# Nanobody substitutions against a STAS/SEC14 domain-containing protein

The target is a STAS/SEC14 domain-containing protein from Bacteroidota.

Target sequence: MITKLESLRPDTLVYELSWAIIGAEIASIEPDLKEMEDKYGKVKLLISLNSKGETFDALLEQFILGIKHWNKIDKIAFVGEKKWWKPLIAINNVFTKFDEKYFDLDEFDAAWEWLGES

Starting nanobody, numbered sequentially along the chain: DVQLVESGGGLVQAGGSLRVSCAASGRTSSIYNIGWFRQAPGKEREFVAAINPKLQVVYYADSVKGRFTISRDSAKNTVYLQMNSLKPEDTAVYYCAAKESPDVSDYNIVGKYDYWGQGTQVTVSS

A model of the two together, with the target as the first chain:
């Protein structure tokens, strides 16, 4: 499930990922991606990970595979419990044009700082 | 140990506006949510709005979306609830609350909040 959260940062979309992600949910966020692209020229994402059903790695893989074709995505910060991180498994068979980085629950300031880098 | 002090409650006519404030002090760096709950006479405490300063996101109950705005002044460690287009059913004691749990899915659950203010009365007359 992809849940849109109301972001206080105008140039950054915030979503929570939980359960399983389906194709219809990926399609439902495309208007948000287009709005950010139209307004800022690139799309930045902060993704809060909640492992309520699918494994952490499976959620990351499903999300990345679903959005990998969007040309204007710049950066994705994933935030979740470090003990569940397997980012290499999530992207092993996926080549993307955007940067992604993974942060623990106590690293939100670092995630926001990284999203602000050029 | 976090202390929360509400202020700004009062009497206002329907259609009017009011801003309530929550000053937070103590060990606030461990707080994942600061929010507002309200309790009308004879009812249970219900969620109104919350801010997660770490994710930099806000949440609203459906009944207040588009009318209420939550915001934070990090320099003063204060959370505000701007209440516009007030209705008589908004009459309640408004409580500020803070949550230490990093779980982002329980932002609207009363029992998950660890610290509570004393409350401030908001009365909306018809």
């Amino acid at each position: 499930m992809i849940t849109k959260l109301e972001s206080l940062r105008p140039d950054t979309l915030v979503y929570e990922l939980s359960w399983a992600i389906i194709g219809a949910e990926i399609a439902s966020i495309e208007p948000d991606l287009k709005e950010m692209e139209d307004k800022y020229g690139k799309v930045k994402l902060l993704i809060s990970l909640n492992s309520k059903g699918e494994t952490f790695d499976a959620l990351l893989e499903q999300f990345i595979l679903g959005i990998k074709h969007w040309n204007k995505i710049d950066k994705i910060a994933f935030v979740g419990e470090k003990k569940w991180w397997k980012p290499l498994i999530a992207i092993n068979n996926v080549f993307t044009k955007f940067d992604e980085k993974y942060f623990d629950l106590d690293e939100f300031d670092a995630a926001w700082e990284w999203l602000g880098e050029s | 140990d976090v202390q929360l002090v509400e202020s700004g409650g009062g009497l206002v006519q329907a259609g009017g506006s009011l801003r309530v404030s929550c000053a937070a002090s103590g060990r606030t760096s461990s707080i994942y949510n600061i929010g507002w709950f309200r309790q009308a006479p004879g009812k249970e405490r219900e969620f109104v709005a919350a801010i997660n300063p770490k994710l930099q996101v806000v949440y609203y109950a459906d009944s207040v979306k588009g009318r209420f705005t939550i915001s934070r002044d990090s320099a003063k460690n204060t959370v505000y609830l701007q209440m516009n287009s007030l209705k008589p059913e908004d009459t309640a004691v408004y409580y500020c609350a803070a949550k230490e749990s990093p779980d982002v899915s329980d932002y609207n659950i009363v029992g998950k909040y660890d610290y509570w203010g004393q409350g401030t009365q908001v009365t909306v007359s018809s």

All structures and binding effects described here come from computation, not measurement.

## CDR2 and the flanking loops

Step 1. What do Lys54Met in the binder's CDR2 and Pro102Glu and Ser105His in CDR3 do together?

Result: The variant is predicted to bind worse. Met54 keeps the lysine's packing on target Phe108 and its backbone hydrogen bond to Trp112. Glu102 loses the proline's slight contact with target Leu105, while His105 rests on target Thr3. These small shifts identify no single cause.

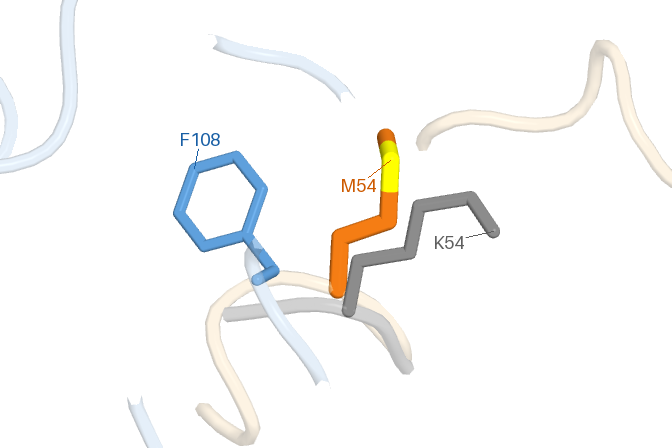
Lys54Met beside target Phe108, with the old side chain gray, the new one orange and target residues blue. These views use one predicted model apiece and draw its polar contacts as dashes; the text counts only contacts that most of the models share.

Step 2. How do Leu55Ile and Gln56Tyr in CDR2 affect binding?

Result: They are predicted to impair it greatly, leaving no reliable placement. Originally, Leu55 lies against target Phe108, and Gln56 packs on Arg9 and Trp112 while pairing backbones with Leu8. Isoleucine's branch near the backbone or tyrosine's bulk may disturb this arrangement.

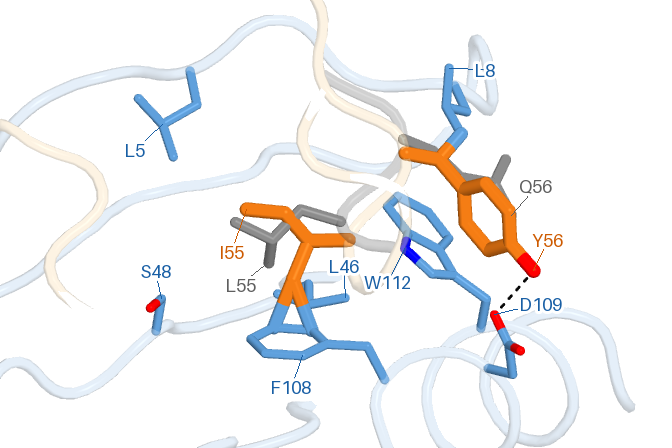
Leu55Ile and Gln56Tyr near target Leu8, Phe108 and Trp112.

Step 3. What about Leu55Met, Gln56Leu and Tyr59Leu, all in CDR2?

Result: This combination is predicted to bind better and becomes the best design so far. Met55 reaches target Leu5 as well as Phe108. Leu56 keeps the glutamine's contacts and adds packing on target Leu8, while position 59 still only grazes Leu5. In CDR3, Val104 gains contact with target Leu5, and Asp103 hydrogen-bonds to Asn50 but approaches the like-charged Glu16. Fuller burial of nonpolar surface plausibly explains the gain.

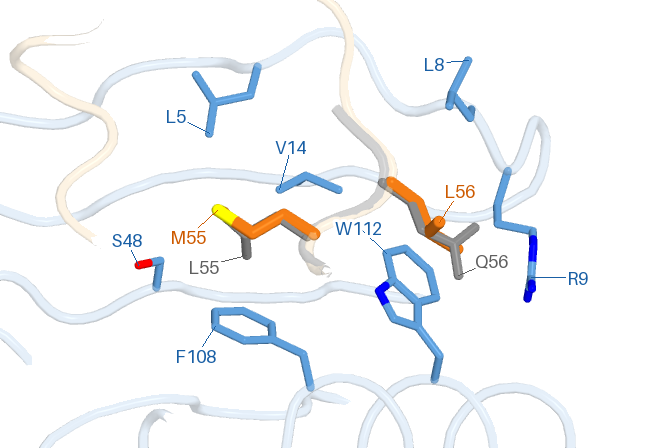
Gln56Leu and Leu55Met with target Leu5, Leu8, Phe108 and Trp112.

Step 4. How does the design respond to Tyr32Trp in CDR1, Leu56Val and Ser105Asp?

Result: It comes out far behind in the prediction, with no trustworthy model of the complex. Tyr32 had hydrogen-bonded to the backbone of target Leu105, and Ser105 to target Lys52. Valine may be too short to match leucine's reach to target Arg9 and Trp112, but any of the three could be responsible.

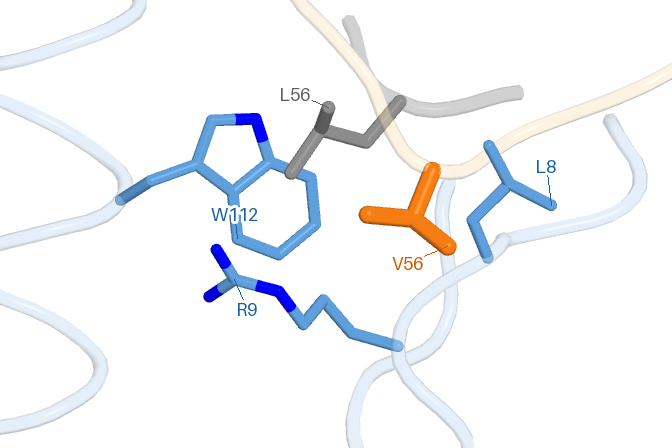
Leu56Val, overlaid on the earlier pose, with target Leu8, Arg9 and Trp112.

Step 5. What happens when Met55Leu and Leu59Tyr restore two starting residues, alongside Val57Thr?

Result: The set is computed to be unfavorable. Leu55 touches target Ser48 and Phe108 but gives up Leu5, and the CDR3 contacts from Asp103 to target Asn50 and from Val104 to Leu5 disappear. Thr57 keeps valine's contacts, though it brings a hydroxyl to the nonpolar target Leu5 and Val14. Lost packing, that polarity or both may be the cost.

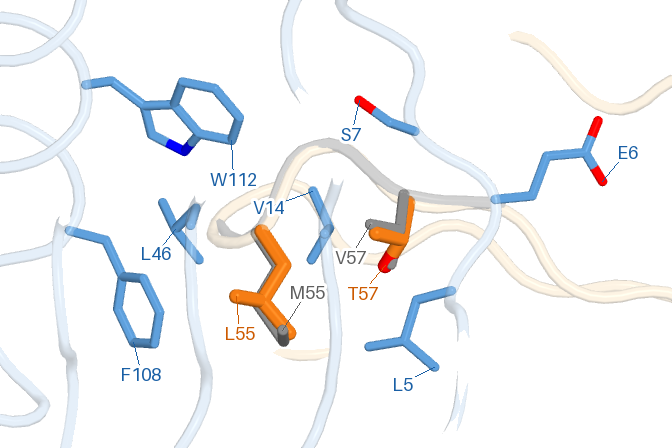
Met55Leu and Val57Thr near target Leu5, Val14 and Phe108.

Step 6. What does Val57Ala do alone?

Result: It is predicted to improve binding and is carried forward. Alanine still touches target Leu5 and Val14 but no longer Glu6. Binder Met55 now also reaches target Val14 and Leu46, and Leu59 settles on Leu5, although Tyr32 loses its hold on target Leu105 and Phe108. The smaller side chain seems to let its neighbors seat more closely.

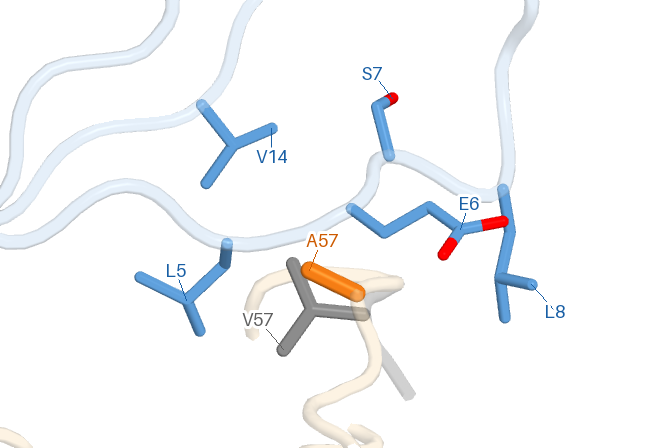
Val57Ala with target Leu5, Glu6 and Val14.

## Around the target's strands and Phe108

Step 7. How does Ser105His in CDR3 fare by itself?

Result: It is predicted to bind worse. Serine had touched target Met1 and made a backbone hydrogen bond to Glu16. Histidine instead uses its side chain to bond with target Glu16 and Ser48, and packs on Asn50, while binder Val104 loses target Leu5. The new polar contacts apparently do not repay those given up.

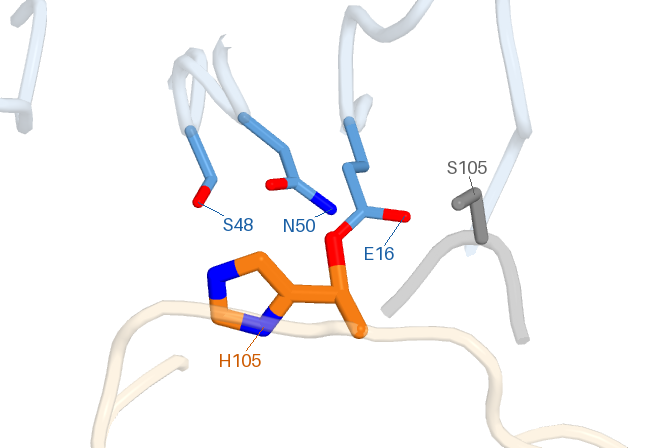
Ser105His, with the old binder overlaid on the new pose, beside target Glu16, Ser48 and Asn50.

Step 8. What follows from Leu56Arg, Ala57His and Val58Ile in CDR2?

Result: The prediction puts this variant far behind and cannot settle on a binding mode. Binder residues 56 and 58 had paired backbones with target Leu8 and Glu6. Histidine may crowd the alanine's spot between them, and arginine would bring a positive charge near target Arg9.

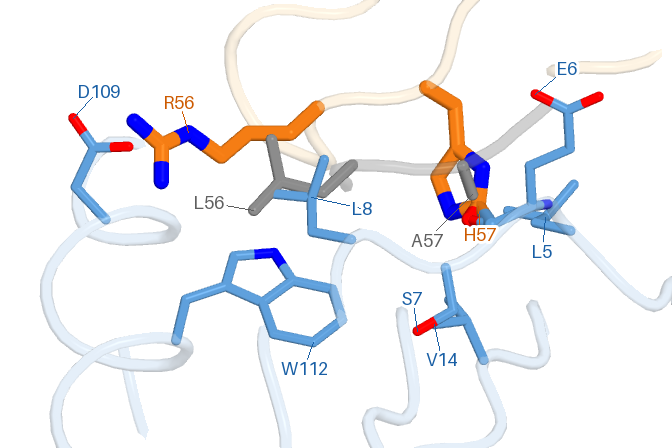
Ala57His and Leu56Arg near target Leu5, Leu8, Val14 and Trp112.

Step 9. What is the effect of Met55Trp, Leu56Tyr and Asp103Tyr?

Result: Together they are computed to be strongly unfavorable. Trp55 retains target Leu5, Ser48 and Phe108 but loses Val14 and Leu46, suggesting that the rigid ring cannot reach where methionine does. Tyr56 preserves the leucine's contacts. Tyr103 packs on target Glu16 and Asn50, giving up aspartate's hydrogen bond to Asn50. Its own contribution cannot be separated here.

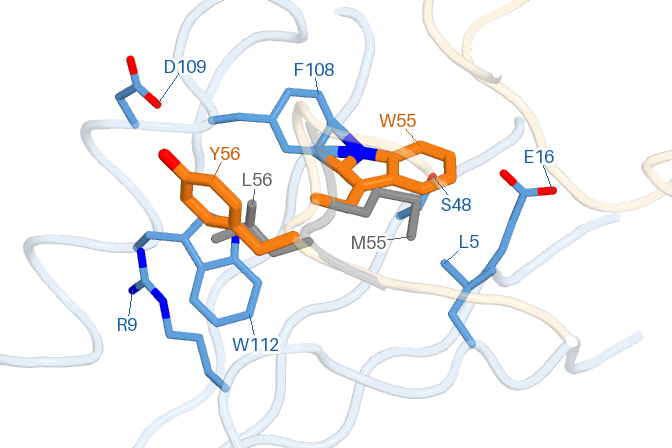
Met55Trp and Leu56Tyr with target Leu5, Arg9, Phe108 and Trp112.

Step 10. How do Met55Val and, in CDR3, Val104Asn compare?

Result: The pair is predicted to bind much worse, and its position on the target is uncertain. Met55 had spanned target Leu5, Val14, Leu46, Ser48 and Phe108, and Val104 had packed on Leu5 and Glu16. A shorter side chain at 55 and a polar one at 104 could each weaken the cover over Leu5.

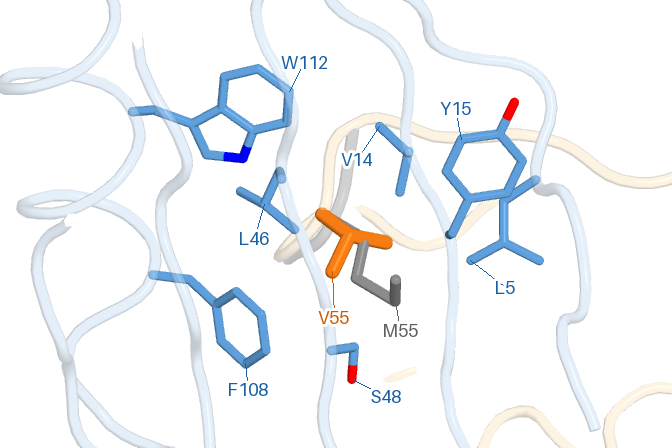
Met55Val near target Leu5, Val14, Leu46 and Phe108.

Step 11. What about Tyr32Met with Met55Arg?

Result: Predicted binding is severely impaired, and no dependable complex emerges. Binder Tyr32 now only brushes the target, so suspicion falls more on Arg55, which would put a charge among target Leu5, Val14 and Leu46. Neither substitution is tested alone.

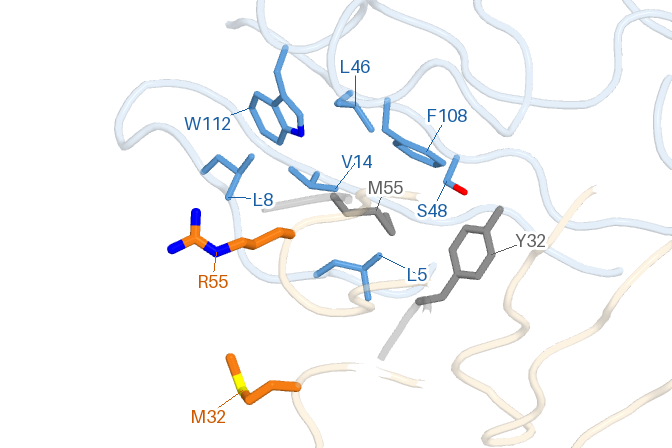
Met55Arg and Tyr32Met, with target Leu5, Val14, Leu46 and Phe108.

## CDR3 near Glu16, and its partner loops

Step 12. What happens when Ser105His is paired with Asn33Thr in CDR1?

Result: The pair comes out ahead in the prediction and becomes the best design so far. His105 now keeps serine's contact with target Met1 and backbone bond to Glu16, adding a side-chain bond to Glu16 and packing on Trp19. Asn33Thr is the only difference from step 7, yet neither residue at 33 steadily touches the target. It may act indirectly, through the shape of CDR3.

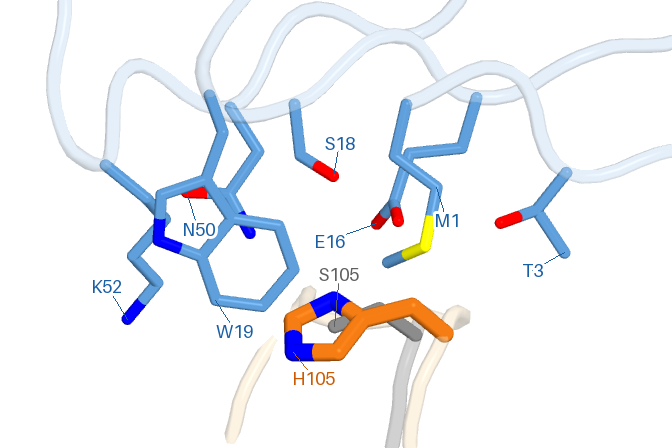
Ser105His with target Met1, Glu16 and Trp19.

Step 13. How do Tyr32Met, Met55Phe and Ala57Tyr change things?

Result: They are computed to be highly unfavorable, yielding no credible binding geometry. Binder Met55 and Ala57 had shared target Leu5 and Val14, and two aromatic rings probably overfill that space. A cost from replacing Tyr32 cannot be excluded.

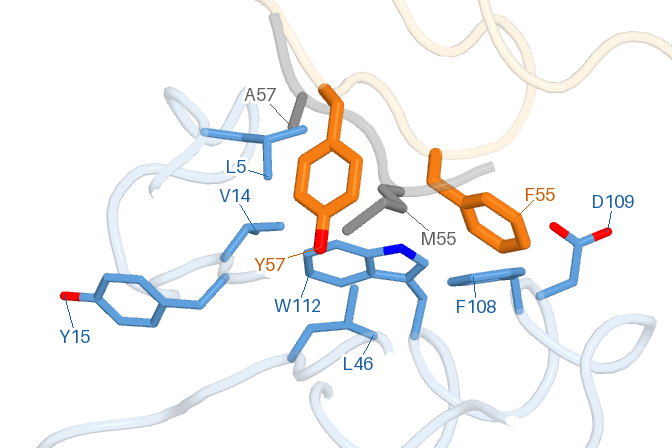
Met55Phe and Ala57Tyr, overlaid on the earlier pose, near target Leu5, Val14 and Phe108.

Step 14. What do Val58Arg in CDR2 and Asp103Tyr and His105Tyr in CDR3 bring?

Result: The variant is predicted to bind better, and all three are kept. Arg58 preserves valine's backbone pairing and packing and adds a salt bridge to target Glu6. Tyr103 packs on target Glu16, Asn50 and Leu105. It removes a negative charge beside Glu16, at the price of aspartate's bonds to Asn50 and Lys52. Tyr105 keeps histidine's contacts except the side-chain bond to Glu16. The gain comes despite binder Met55 losing target Leu46 and Ser48.

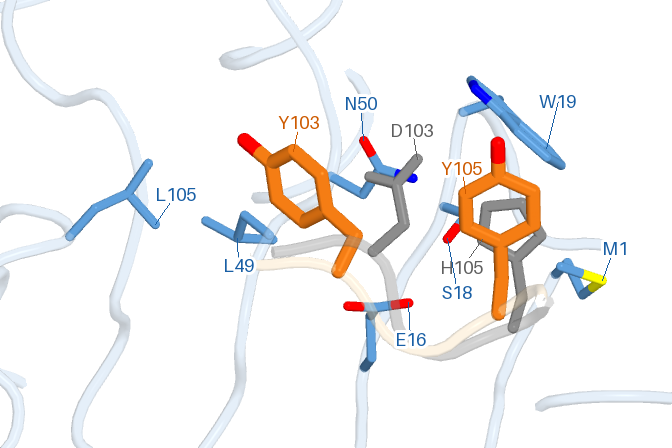
His105Tyr and Asp103Tyr with target Met1, Glu16, Trp19, Asn50 and Leu105.

Step 15. What does the single reversal Tyr103Asp do?

Result: It is predicted to impair binding sharply, and the complex can no longer be modelled reliably. Losing the ring's packing and restoring a charge near target Glu16 are the likely reasons. Tyrosine therefore matters in this design, although earlier ones accommodate aspartate, and step 9's setback more probably arises in CDR2.

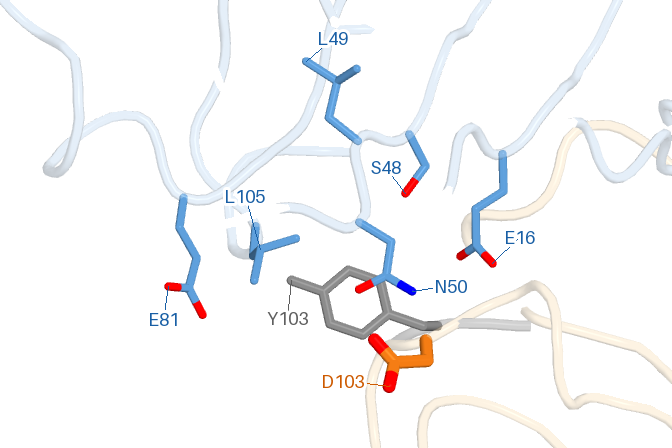
Tyr103Asp, overlaid on the earlier pose, near target Glu16, Asn50 and Leu105.

## The whole interface

The best design overall comes from step 14 and is predicted to bind far better than the starting nanobody, with a confidently modelled interface. It carries Asn33Thr, Leu55Met, Gln56Leu, Val57Ala, Val58Arg, Tyr59Leu, Asp103Tyr and Ser105Tyr.

Final sequence: DVQLVESGGGLVQAGGSLRVSCAASGRTSSIYTIGWFRQAPGKEREFVAAINPKMLARLYADSVKGRFTISRDSAKNTVYLQMNSLKPEDTAVYYCAAKESPYVYDYNIVGKYDYWGQGTQVTVSS

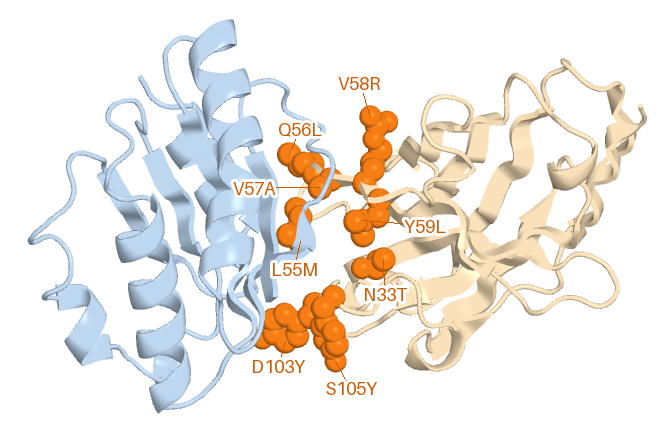
The final complex, with the target pale blue, the binder pale orange and side chains that differ from the start as orange spheres.

The predictions favor a CDR2 that pairs backbones with target Glu6 and Leu8 and covers the nonpolar surface around Leu5, Val14, Phe108 and Trp112. That means flexible methionine at binder position 55, leucine at 56, a small residue at 57 and arginine at 58, facing Glu6. In CDR3 they favor tyrosine at 103, valine at 104 against target Leu5, and a ring at 105 on target Met1 and Trp19, with backbone bonds from 104 and 105 to Glu16. That ring appears in improved designs only alongside binder Thr33.

The predictions discourage aspartate at 103 in the final setting. They also discourage aromatic, charged or beta-branched residues at 55 and 56, and bulk at 57, though that evidence comes from combined substitutions.